User: The target is a methyltransferase small domain-containing protein from Actinomycetota, possibly just one domain of it. How does this 69-residue minibinder sit on it?

Target: MQRLYCLIMVSNAHYFEQDPSSDQVEGSVQLSLPDFSTTLRTSNNVFSWKRVDPGTKFLLLNAPIPDSQPKNILDLGCGYGPITAYLEHRFSTTKVWGIDVNNRAIELAKTNMQQENTVICKPDEVPDDVNFDLIYSNPPVRIGKHNLKKLLTTWLNRLNPLGSAHLVINKNLGADSIQKWLETEAWMTHRLKSVSGYRILEVKHRV

Starting design: SEDRLKEVLTPDQYDGFMDVIIEMLSVPDIEKNLETLRAMLKAEGVEATPEQLAMIEEEHLRILEENRQ

Computed backbone of the complex, before any changes:
């Protein structure tokens, strides 16, 4: 498949191995930001496995940094963990949670984390008494608007009263429609920035 | 617009432009600077004809205006 050649071109590893689960193709990507760079392992079964999604870079470069030290941060839909990797580096003493439903994504994200206080798990493995000071999310277009609304309903309710969520939403998911919907659901929202098909929304509890 | 730019740039050129503009938007002092845009495009390996560059610069200004609204 032509995808194997793309994997070879983006990977620093010169290694390609056939194994019994032959439908998986492993790779790696560079996450390069002005103040942080890392190499992350990927696989053809996870979102944005060939390069770091532009939405992720947009979010990480443009989301505000809180003045106070957060206790818990959530990366909602962590994939192979690019956002989680940045968050654990930036907030090395904070408990950072990366959650996803995709088993392969969870396995990859675990291998990509360097901090012992980072937790990669399934959504139902987050204890009921854990709430978040920050929530980050870059939902893939394939989730669809309906499922995105369900996801946000569940996890925004885990936001501490003074916490905030920073969501980068692709135009094809209907970012303006999602923002309007959040406001009808009694959330306070602000559009922080936009670029060519991406919007960063900040979401807070209404005071 | 984004669609017009995708029609005149190769995928590699477009990806390079997106990386540049996303980074420039994060630094308010330089986001408006066309010389910085051109230098960063060159450093990213985006080699563009004068016509392609003019369209890139037009889209850059549109993105800045969108963020003022």
């Amino acid at each position: 498949m032509q995808r194997l050649y793309c994997l070879i071109m983006v990977s620093n590893a010169h290694y390609f191995e056939q194994d019994p689960s032959s439908d998986q193709v492993e790779g790696s990507v560079q996450l390069s930001l002005p103040d942080f760079s890392t190499t992350l392992r990927t696989s053809n079964n996870v979102f944005s496995w060939k390069r770091v999604d532009p939405g992720t870079k947009f979010l990480l470069l443009n989301a505000p940094i809180p003045d106070s030290q957060p206790k818990n941060i959530l990366d909602l839909g962590c994939g192979y963990g690019p956002i989680t990797a940045y968050l654990e580096h930036r907030f090395s003493t904070t408990k950072v949670w990366g959650i996803d439903v995709n088993n392969r994504a969870i396995e990859l994200a675990k291998t990509n984390m360097q901090q012992e206080n980072t937790v990669i798990c399934k959504p139902d493995e987050v204890p009921d008494d854990v709430n978040f000071d920050l929530i980050y999310s870059n939902p893939p277009v394939r989730i669809g608007k309906h499922n995105l609304k369900k996801l946000l309903t569940t996890w925004l309710n885990r936001l501490n009263p003074l916490g905030s969520a920073h969501l980068v939403i692709n135009k094809n998911l209907g970012a303006d429609s999602i923002q309007k919907w959040l406001e009808t659901e009694a959330w306070m929202t602000h559009r922080l920035k936009s670029v060519s098909g991406y919007r960063i929304l900040e979401v807070k509890h209404r005071v | 617009s984004e669609d017009r730019l995708k029609e005149v740039l190769t995928p590699d050129q477009y990806d390079g432009f997106m990386d540049v503009i996303i980074e420039m938007l994060s630094v308010p002092d330089i986001e408006k600077n066309l010389e910085t845009l051109r230098a960063m495009l060159k450093a990213e390996g985006v080699e563009a004809t004068p016509e392609q560059l003019a369209m890139i610069e037009e889209e850059h200004l549109r993105i800045l205006e969108e963020n003022r609204q």

Model: All structures and outcomes here are predictions from a model, with no experiment behind them. The binder leads with helix 2. Its Ile22 rests against target Pro54, Lys57 and Phe58, its Met18 and Leu25 meet target Val195, and its Asp15 and Asp19 pair with positively charged side chains. Helix 4 lies beside target Ser194 and Val195. This design is the first incumbent, the best so far, on which each step builds and against which it is judged.

User: What do I21A and E66G do?

Model: The design ranks far lower, with no reliable placement on the target. Binder Ile21 in helix 2 only grazes target Val195, while Glu66 in helix 4 meets target Ser194 and forms a salt bridge with Arg199. Glycine removes that charge and may loosen the helix, though either change could be responsible.

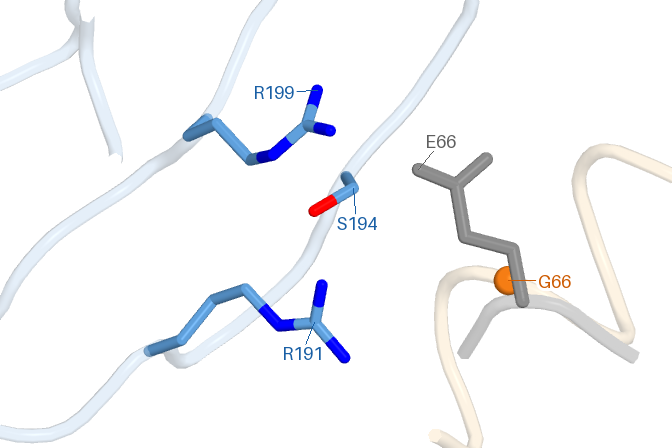
E66G is overlaid on the incumbent's pose, with the old residue gray, the new one orange, and target Arg191, Ser194 and Arg199 blue. Each close-up shows one of several predicted models, with close polar atoms joined by dashes; only those that persist from model to model count as bonds in the text.

User: How about D19S, H60F and N67F?

Model: The modelled interaction gets weaker, and the pose becomes uncertain. The binder gives up Asp19's salt bridges to target Arg51 and Lys57, and Asn67's hydrogen bond to the backbone of target Ser194, which a phenylalanine side chain cannot make. His60 in helix 4 has no stable contact to lose.

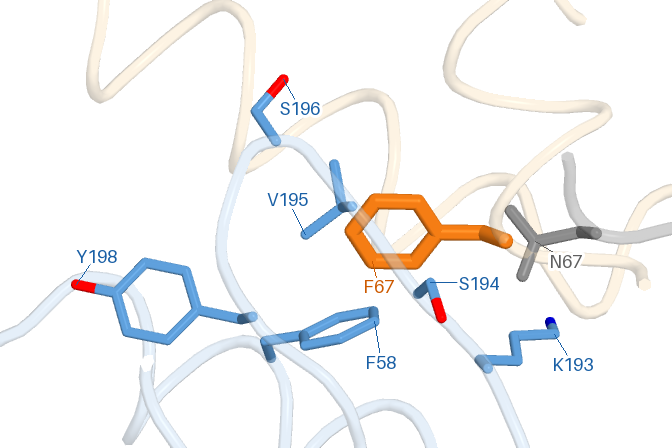
N67F is overlaid near target Lys193, Ser194 and Val195.

User: And I22F with I63E?

Model: That pair ranks much lower and yields no dependable pose. A ring may be too bulky for binder Ile22's place beside target Phe58, and glutamate puts a charge where binder Ile63 has a nonpolar contact with target Val195.

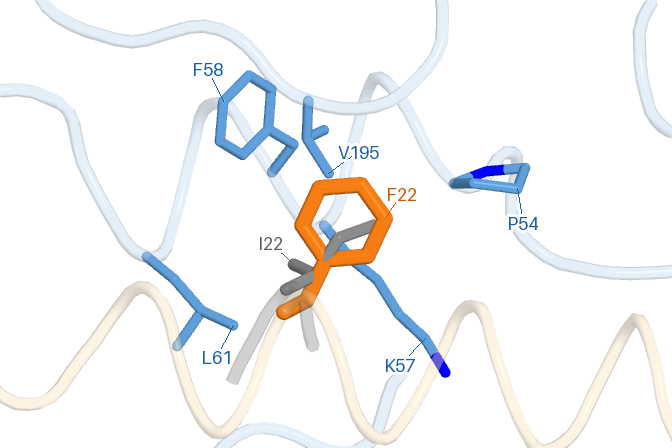
I22F is overlaid beside target Pro54, Lys57 and Phe58.

User: What happens with E2N, I22K and E23Q?

Model: The modelled interaction gets much weaker, with no clear docking. In the incumbent, binder Glu2 in helix 1 touches target Ser196, and binder Glu23 skims target Pro34 and Leu61. A plausible problem is binder Lys22, which brings a positive charge to a largely nonpolar patch beside target Lys57.

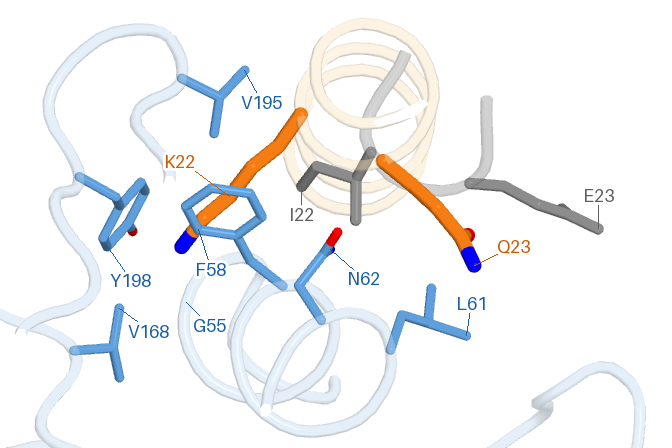
I22K and E23Q are overlaid near target Phe58, Leu61 and Tyr198.

User: What about D15I, I22L and S26M?

Model: They rank far lower, leaving the placement unresolved. Binder Asp15 gives up its salt bridge to target Arg51, and a long methionine replaces the small Ser26 that sits against target Leu61. Leucine keeps position 22 nonpolar, but its different branching may fit less well.

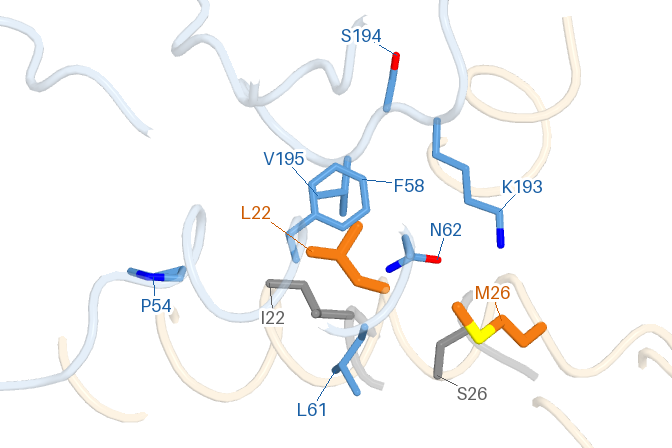
I22L and S26M are overlaid near target Pro54, Phe58 and Leu61.

User: How do D15Y, L25Y and S26Q fare?

Model: The modelled interaction is far weaker, and no trustworthy pose emerges. Binder Asp15 again loses its charge. Binder Leu25 normally lies against target Val195 and shares a backbone hydrogen bond with target Lys193, so enlarging both it and its neighbor Ser26 may crowd this end of helix 2.

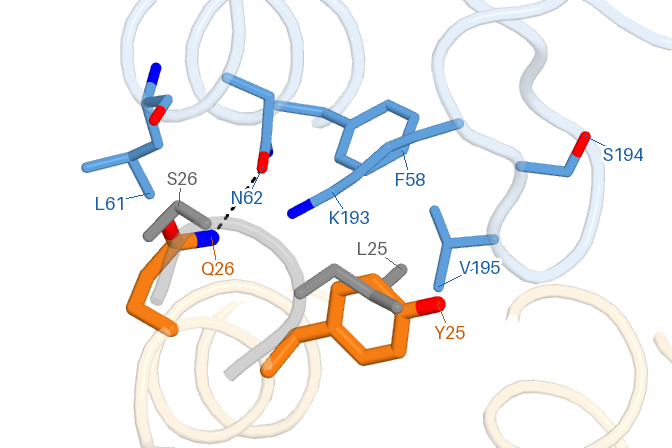
L25Y and S26Q appear with target Leu61, Lys193 and Val195.

User: And I22M, E59Y and Q69M?

Model: This variant ranks far below the incumbent and has no settled position. Binder Glu59 in helix 4 and Gln69 at the tail only brush target Ser196 and Arg191, respectively. That casts suspicion on trading the branched, well-packed Ile22 for flexible methionine, although the change is not isolated.

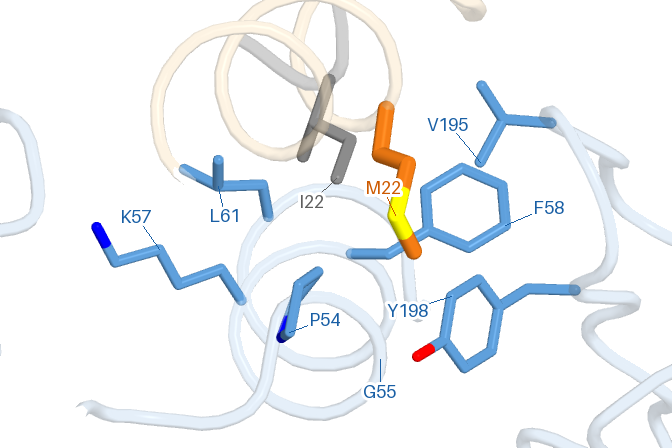
I22M is overlaid among target Pro54, Lys57, Phe58 and Tyr198.

User: What comes of Y14N, I22V and I63F?

Model: A much weaker modelled interaction, without a convincing pose. Binder Tyr14 in helix 2 hardly reaches target Ser196. Valine may underfill the space binder Ile22 occupies, while phenylalanine at 63 may be too large against target Val195.

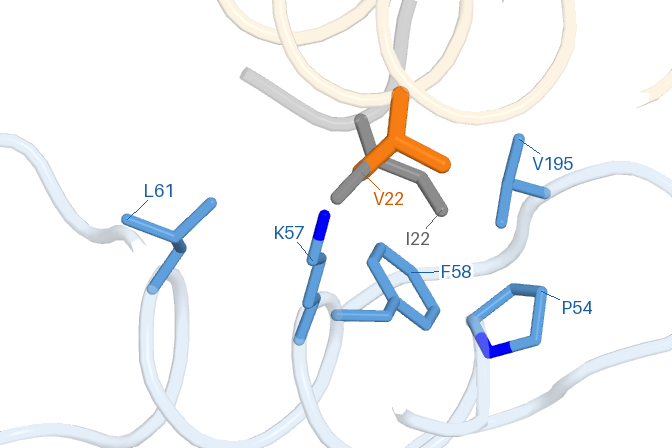
I22V is overlaid beside target Pro54, Lys57 and Phe58.

User: What about S26E with I63V?

Model: The design ranks much lower and cannot be placed with confidence. Binder position 26 gains length and charge beside the nonpolar target Leu61, and position 63 loses a carbon where it meets target Val195. Either could spoil the fit.

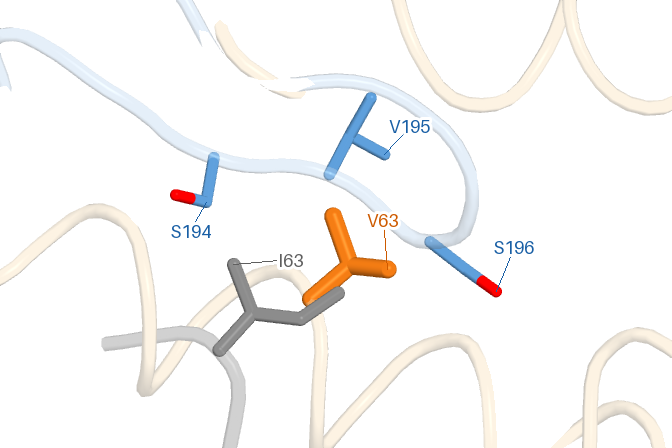
I63V is shown with target Ser194, Val195 and Ser196.

User: And M18Q, S26D and N67E?

Model: The modelled interaction weakens sharply and the pose is uncertain, so the starting design remains the incumbent. Glutamine makes binder Met18's contact with target Val195 and Ser196 more polar, and aspartate puts a charge by target Leu61. Unlike binder Asn67, glutamate has no side-chain donor to offer the backbone of target Ser194.

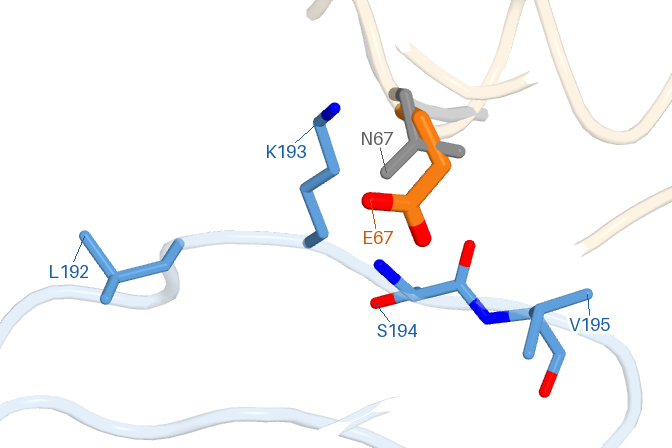
N67E is overlaid along target Lys193, Ser194 and Val195.

User: What do K32L, I56M and E66N do?

Model: They rank far higher, and all three pass into the new incumbent. Binder positions 32, in a loop, and 56, in helix 4, have no lasting target contact before or after. Asn66 drops Glu66's contacts with target Ser194 and Arg199, so that salt bridge appears dispensable.

Elsewhere, binder Glu2 now hydrogen-bonds to target Ser196 instead of simply touching it. Binder Asp15 leaves target Arg51 for Pro54, coming near the like charge of target Asp53. These contacts do not readily explain so large a gain; the binder may settle differently as a whole.

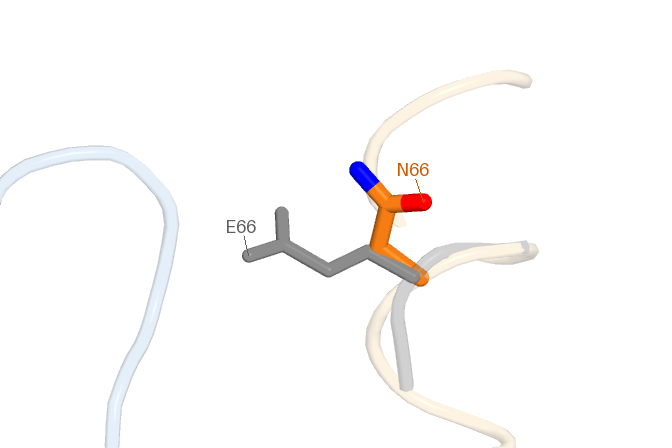
E66N is shown with the old binder laid onto the new pose and no target residue close enough to draw.

User: How about D19S and L37F?

Model: The modelled interaction gets much stronger, and the incumbent takes on both changes. Binder Asp19's packing and salt bridge with target Lys57 give way to a hydrogen bond from Ser19. Position 37, in helix 3, makes no regular target contact either way. A small neutral partner for the lysine may suit an already acidic helix. D19S also appears in the lower-ranking step with H60F and N67F, so its companions or the surrounding sequence seem to matter.

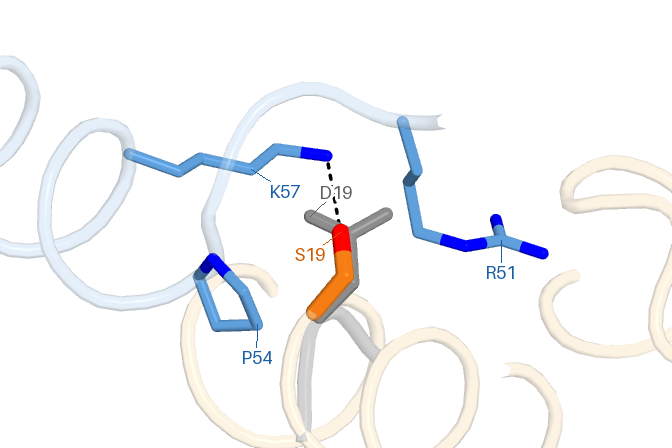
D19S appears with target Arg51, Pro54 and Lys57.

User: What happens with G16D, I22D and L25M?

Model: The result ranks far lower, with no reliable pose. Binder Ile22 now nestles against target Pro54, Phe58 and Tyr198, where burying an aspartate would probably be costly. The step also alters binder Leu25, which meets target Lys193 and Val195, and Gly16, which just reaches target Arg51.

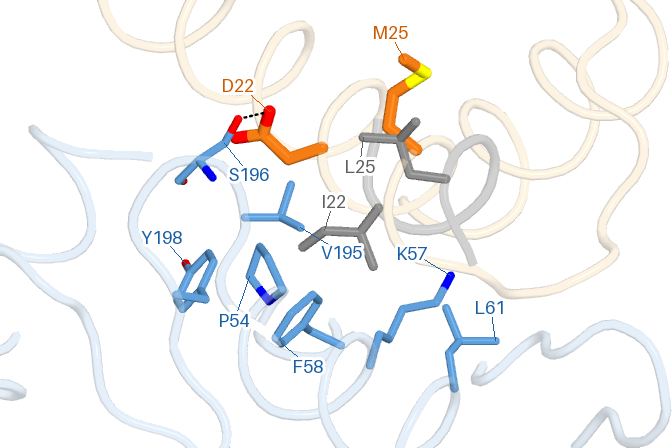
I22D and L25M are shown with target Pro54, Phe58, Val195 and Tyr198.

User: And I22L, E23V and S26F?

Model: The modelled interaction becomes far weaker, and the docking is unclear. In this incumbent, binder Glu23 forms a salt bridge with target Lys57, and binder Ser26 touches target Leu61 while hydrogen-bonding to Asn62. Valine and phenylalanine cannot supply those polar links, and leucine reshapes the nonpolar contact at 22.

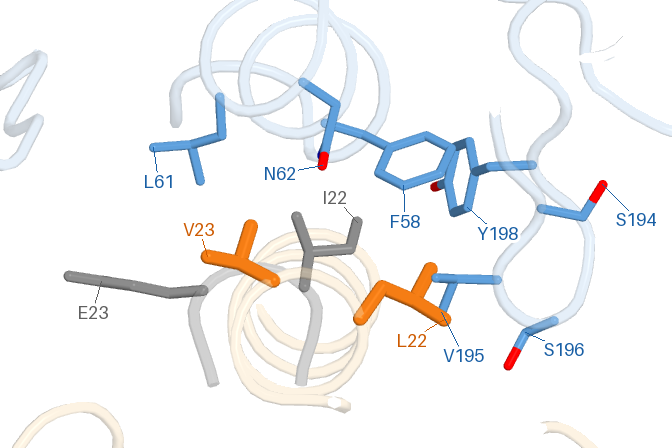
I22L and E23V are overlaid near target Phe58, Leu61 and Tyr198.

User: What about the reversals L32K and F37L?

Model: The ranking is essentially unchanged, and the incumbent stays. Neither position holds a target contact in either form. Binder Ile22 gains contact with target Lys57, while binder Leu25 loses its backbone hydrogen bond to target Lys193. Leu32 and Phe37 thus seem to add little, which points to D19S, and to I56M or E66N or both, as the likelier sources of the earlier gains.

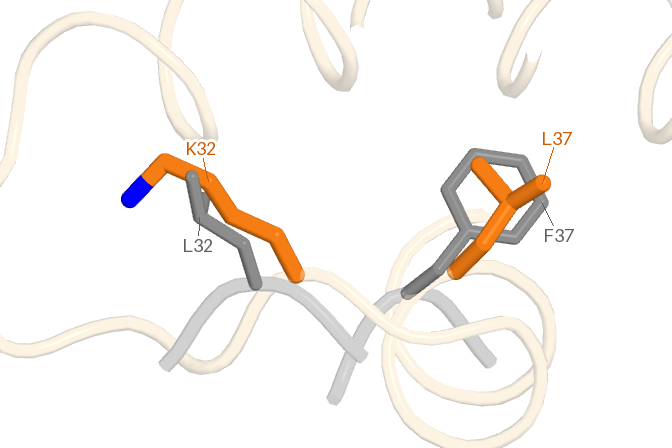
L32K and F37L are shown with no target residue near enough to draw.

User: How do V27A, L32K and N66E fare?

Model: They rank much lower, and the binder shifts on the target. Alanine loses the contact that binder Val27, in the loop after helix 2, makes with target Pro34. Binder Met18 also parts from target Ser196, and the backbone hydrogen bond to target Lys193 goes, though binder Asp12 gains one with target Arg51. Positions 32 and 66 still make no consistent contact. Since L32K is tolerated in the previous step, V27A and N66E are the likelier causes.

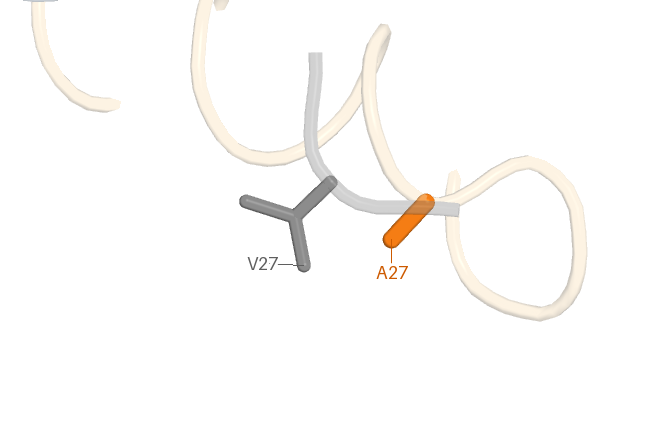
V27A is shown with the old binder laid onto the new pose and no target residue in drawing range.

User: And S19D, E23V and N66E?

Model: The modelled interaction gets weaker. Binder Asp19 trades serine's hydrogen bond for a salt bridge to target Lys57, but Val23 gives up glutamate's bridge to that lysine and only grazes target Leu61. Binder Glu66 does not recover its old contacts. Target Arg51 loses its salt bridge with binder Asp12 and its backbone hydrogen bond with binder Glu44. These losses may outweigh the relief of binder Asp15 moving away from target Asp53.

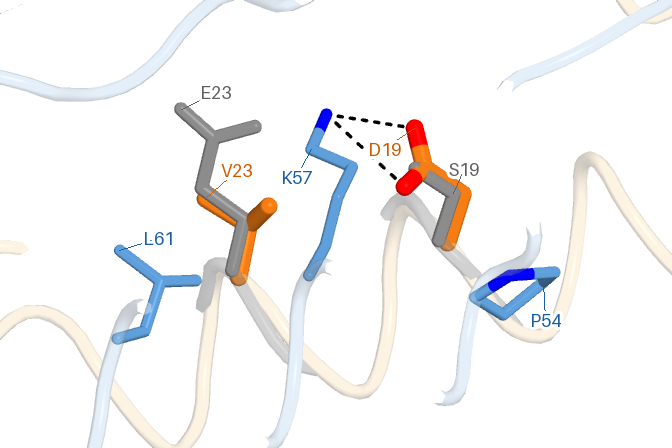
S19D and E23V appear with target Pro54, Lys57 and Leu61.

User: What do S19I, I22A and E44Q do?

Model: The variant ranks far lower and lacks a dependable pose. Isoleucine cannot make binder Ser19's hydrogen bond to target Lys57, and alanine at 22 probably leaves a gap by target Phe58 and Tyr198. Glutamine removes the charge with which binder Glu44, in helix 3, pairs with target Arg51.

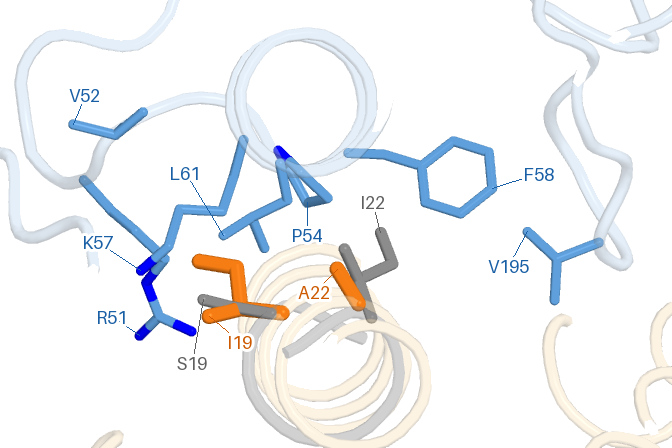
I22A and S19I are shown with target Pro54, Lys57 and Phe58.

User: Which design comes out best overall?

Model: The incumbent carrying D19S, K32L, L37F, I56M and E66N. It ranks far higher than the start, and its interface is predicted with confidence.

Final design: SEDRLKEVLTPDQYDGFMSVIIEMLSVPDIELNLETFRAMLKAEGVEATPEQLAMMEEEHLRILENNRQ

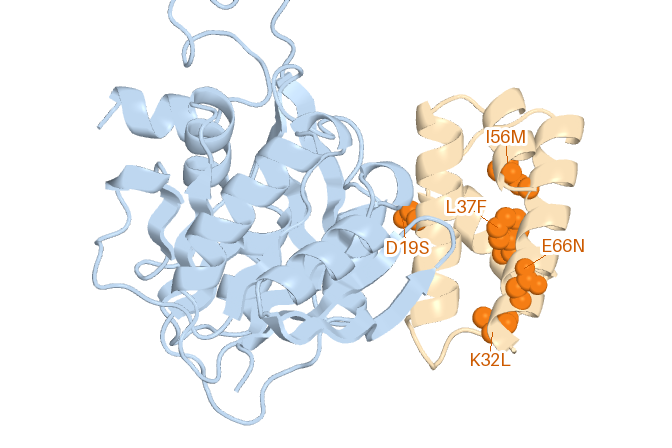
The whole final complex shows the target in pale blue and the binder in pale orange, with side chains that differ from the start as orange spheres.

User: So what does this target want from a binder?

Model: The predictions favor a helix with a closely fitted nonpolar face. Binder Ile22 sits against target Pro54, Phe58 and Tyr198, binder Met18 against target Pro54, Ser196 and Tyr198, and binder Leu25 against target Val195, with a backbone hydrogen bond to target Lys193. Just past the helix, binder Val27 covers target Pro34.

Around that face they favor small polar residues, with binder Ser19 and Ser26 hydrogen-bonding to target Lys57 and Asn62. Acidic side chains line the edge: binder Glu23 pairs with target Lys57, binder Asp12 and Glu44 with target Arg51, and binder Glu2 with target Ser196. In helix 4, the favored design has Met56 and Asn66 and needs no salt bridge to target Arg199.

The predictions argue against replacing binder Ile22, even with a similar residue, and against bulk or charge at binder Ser26. Every step that does either ranks far lower, although each includes other changes, so the warning rests on the recurring pattern.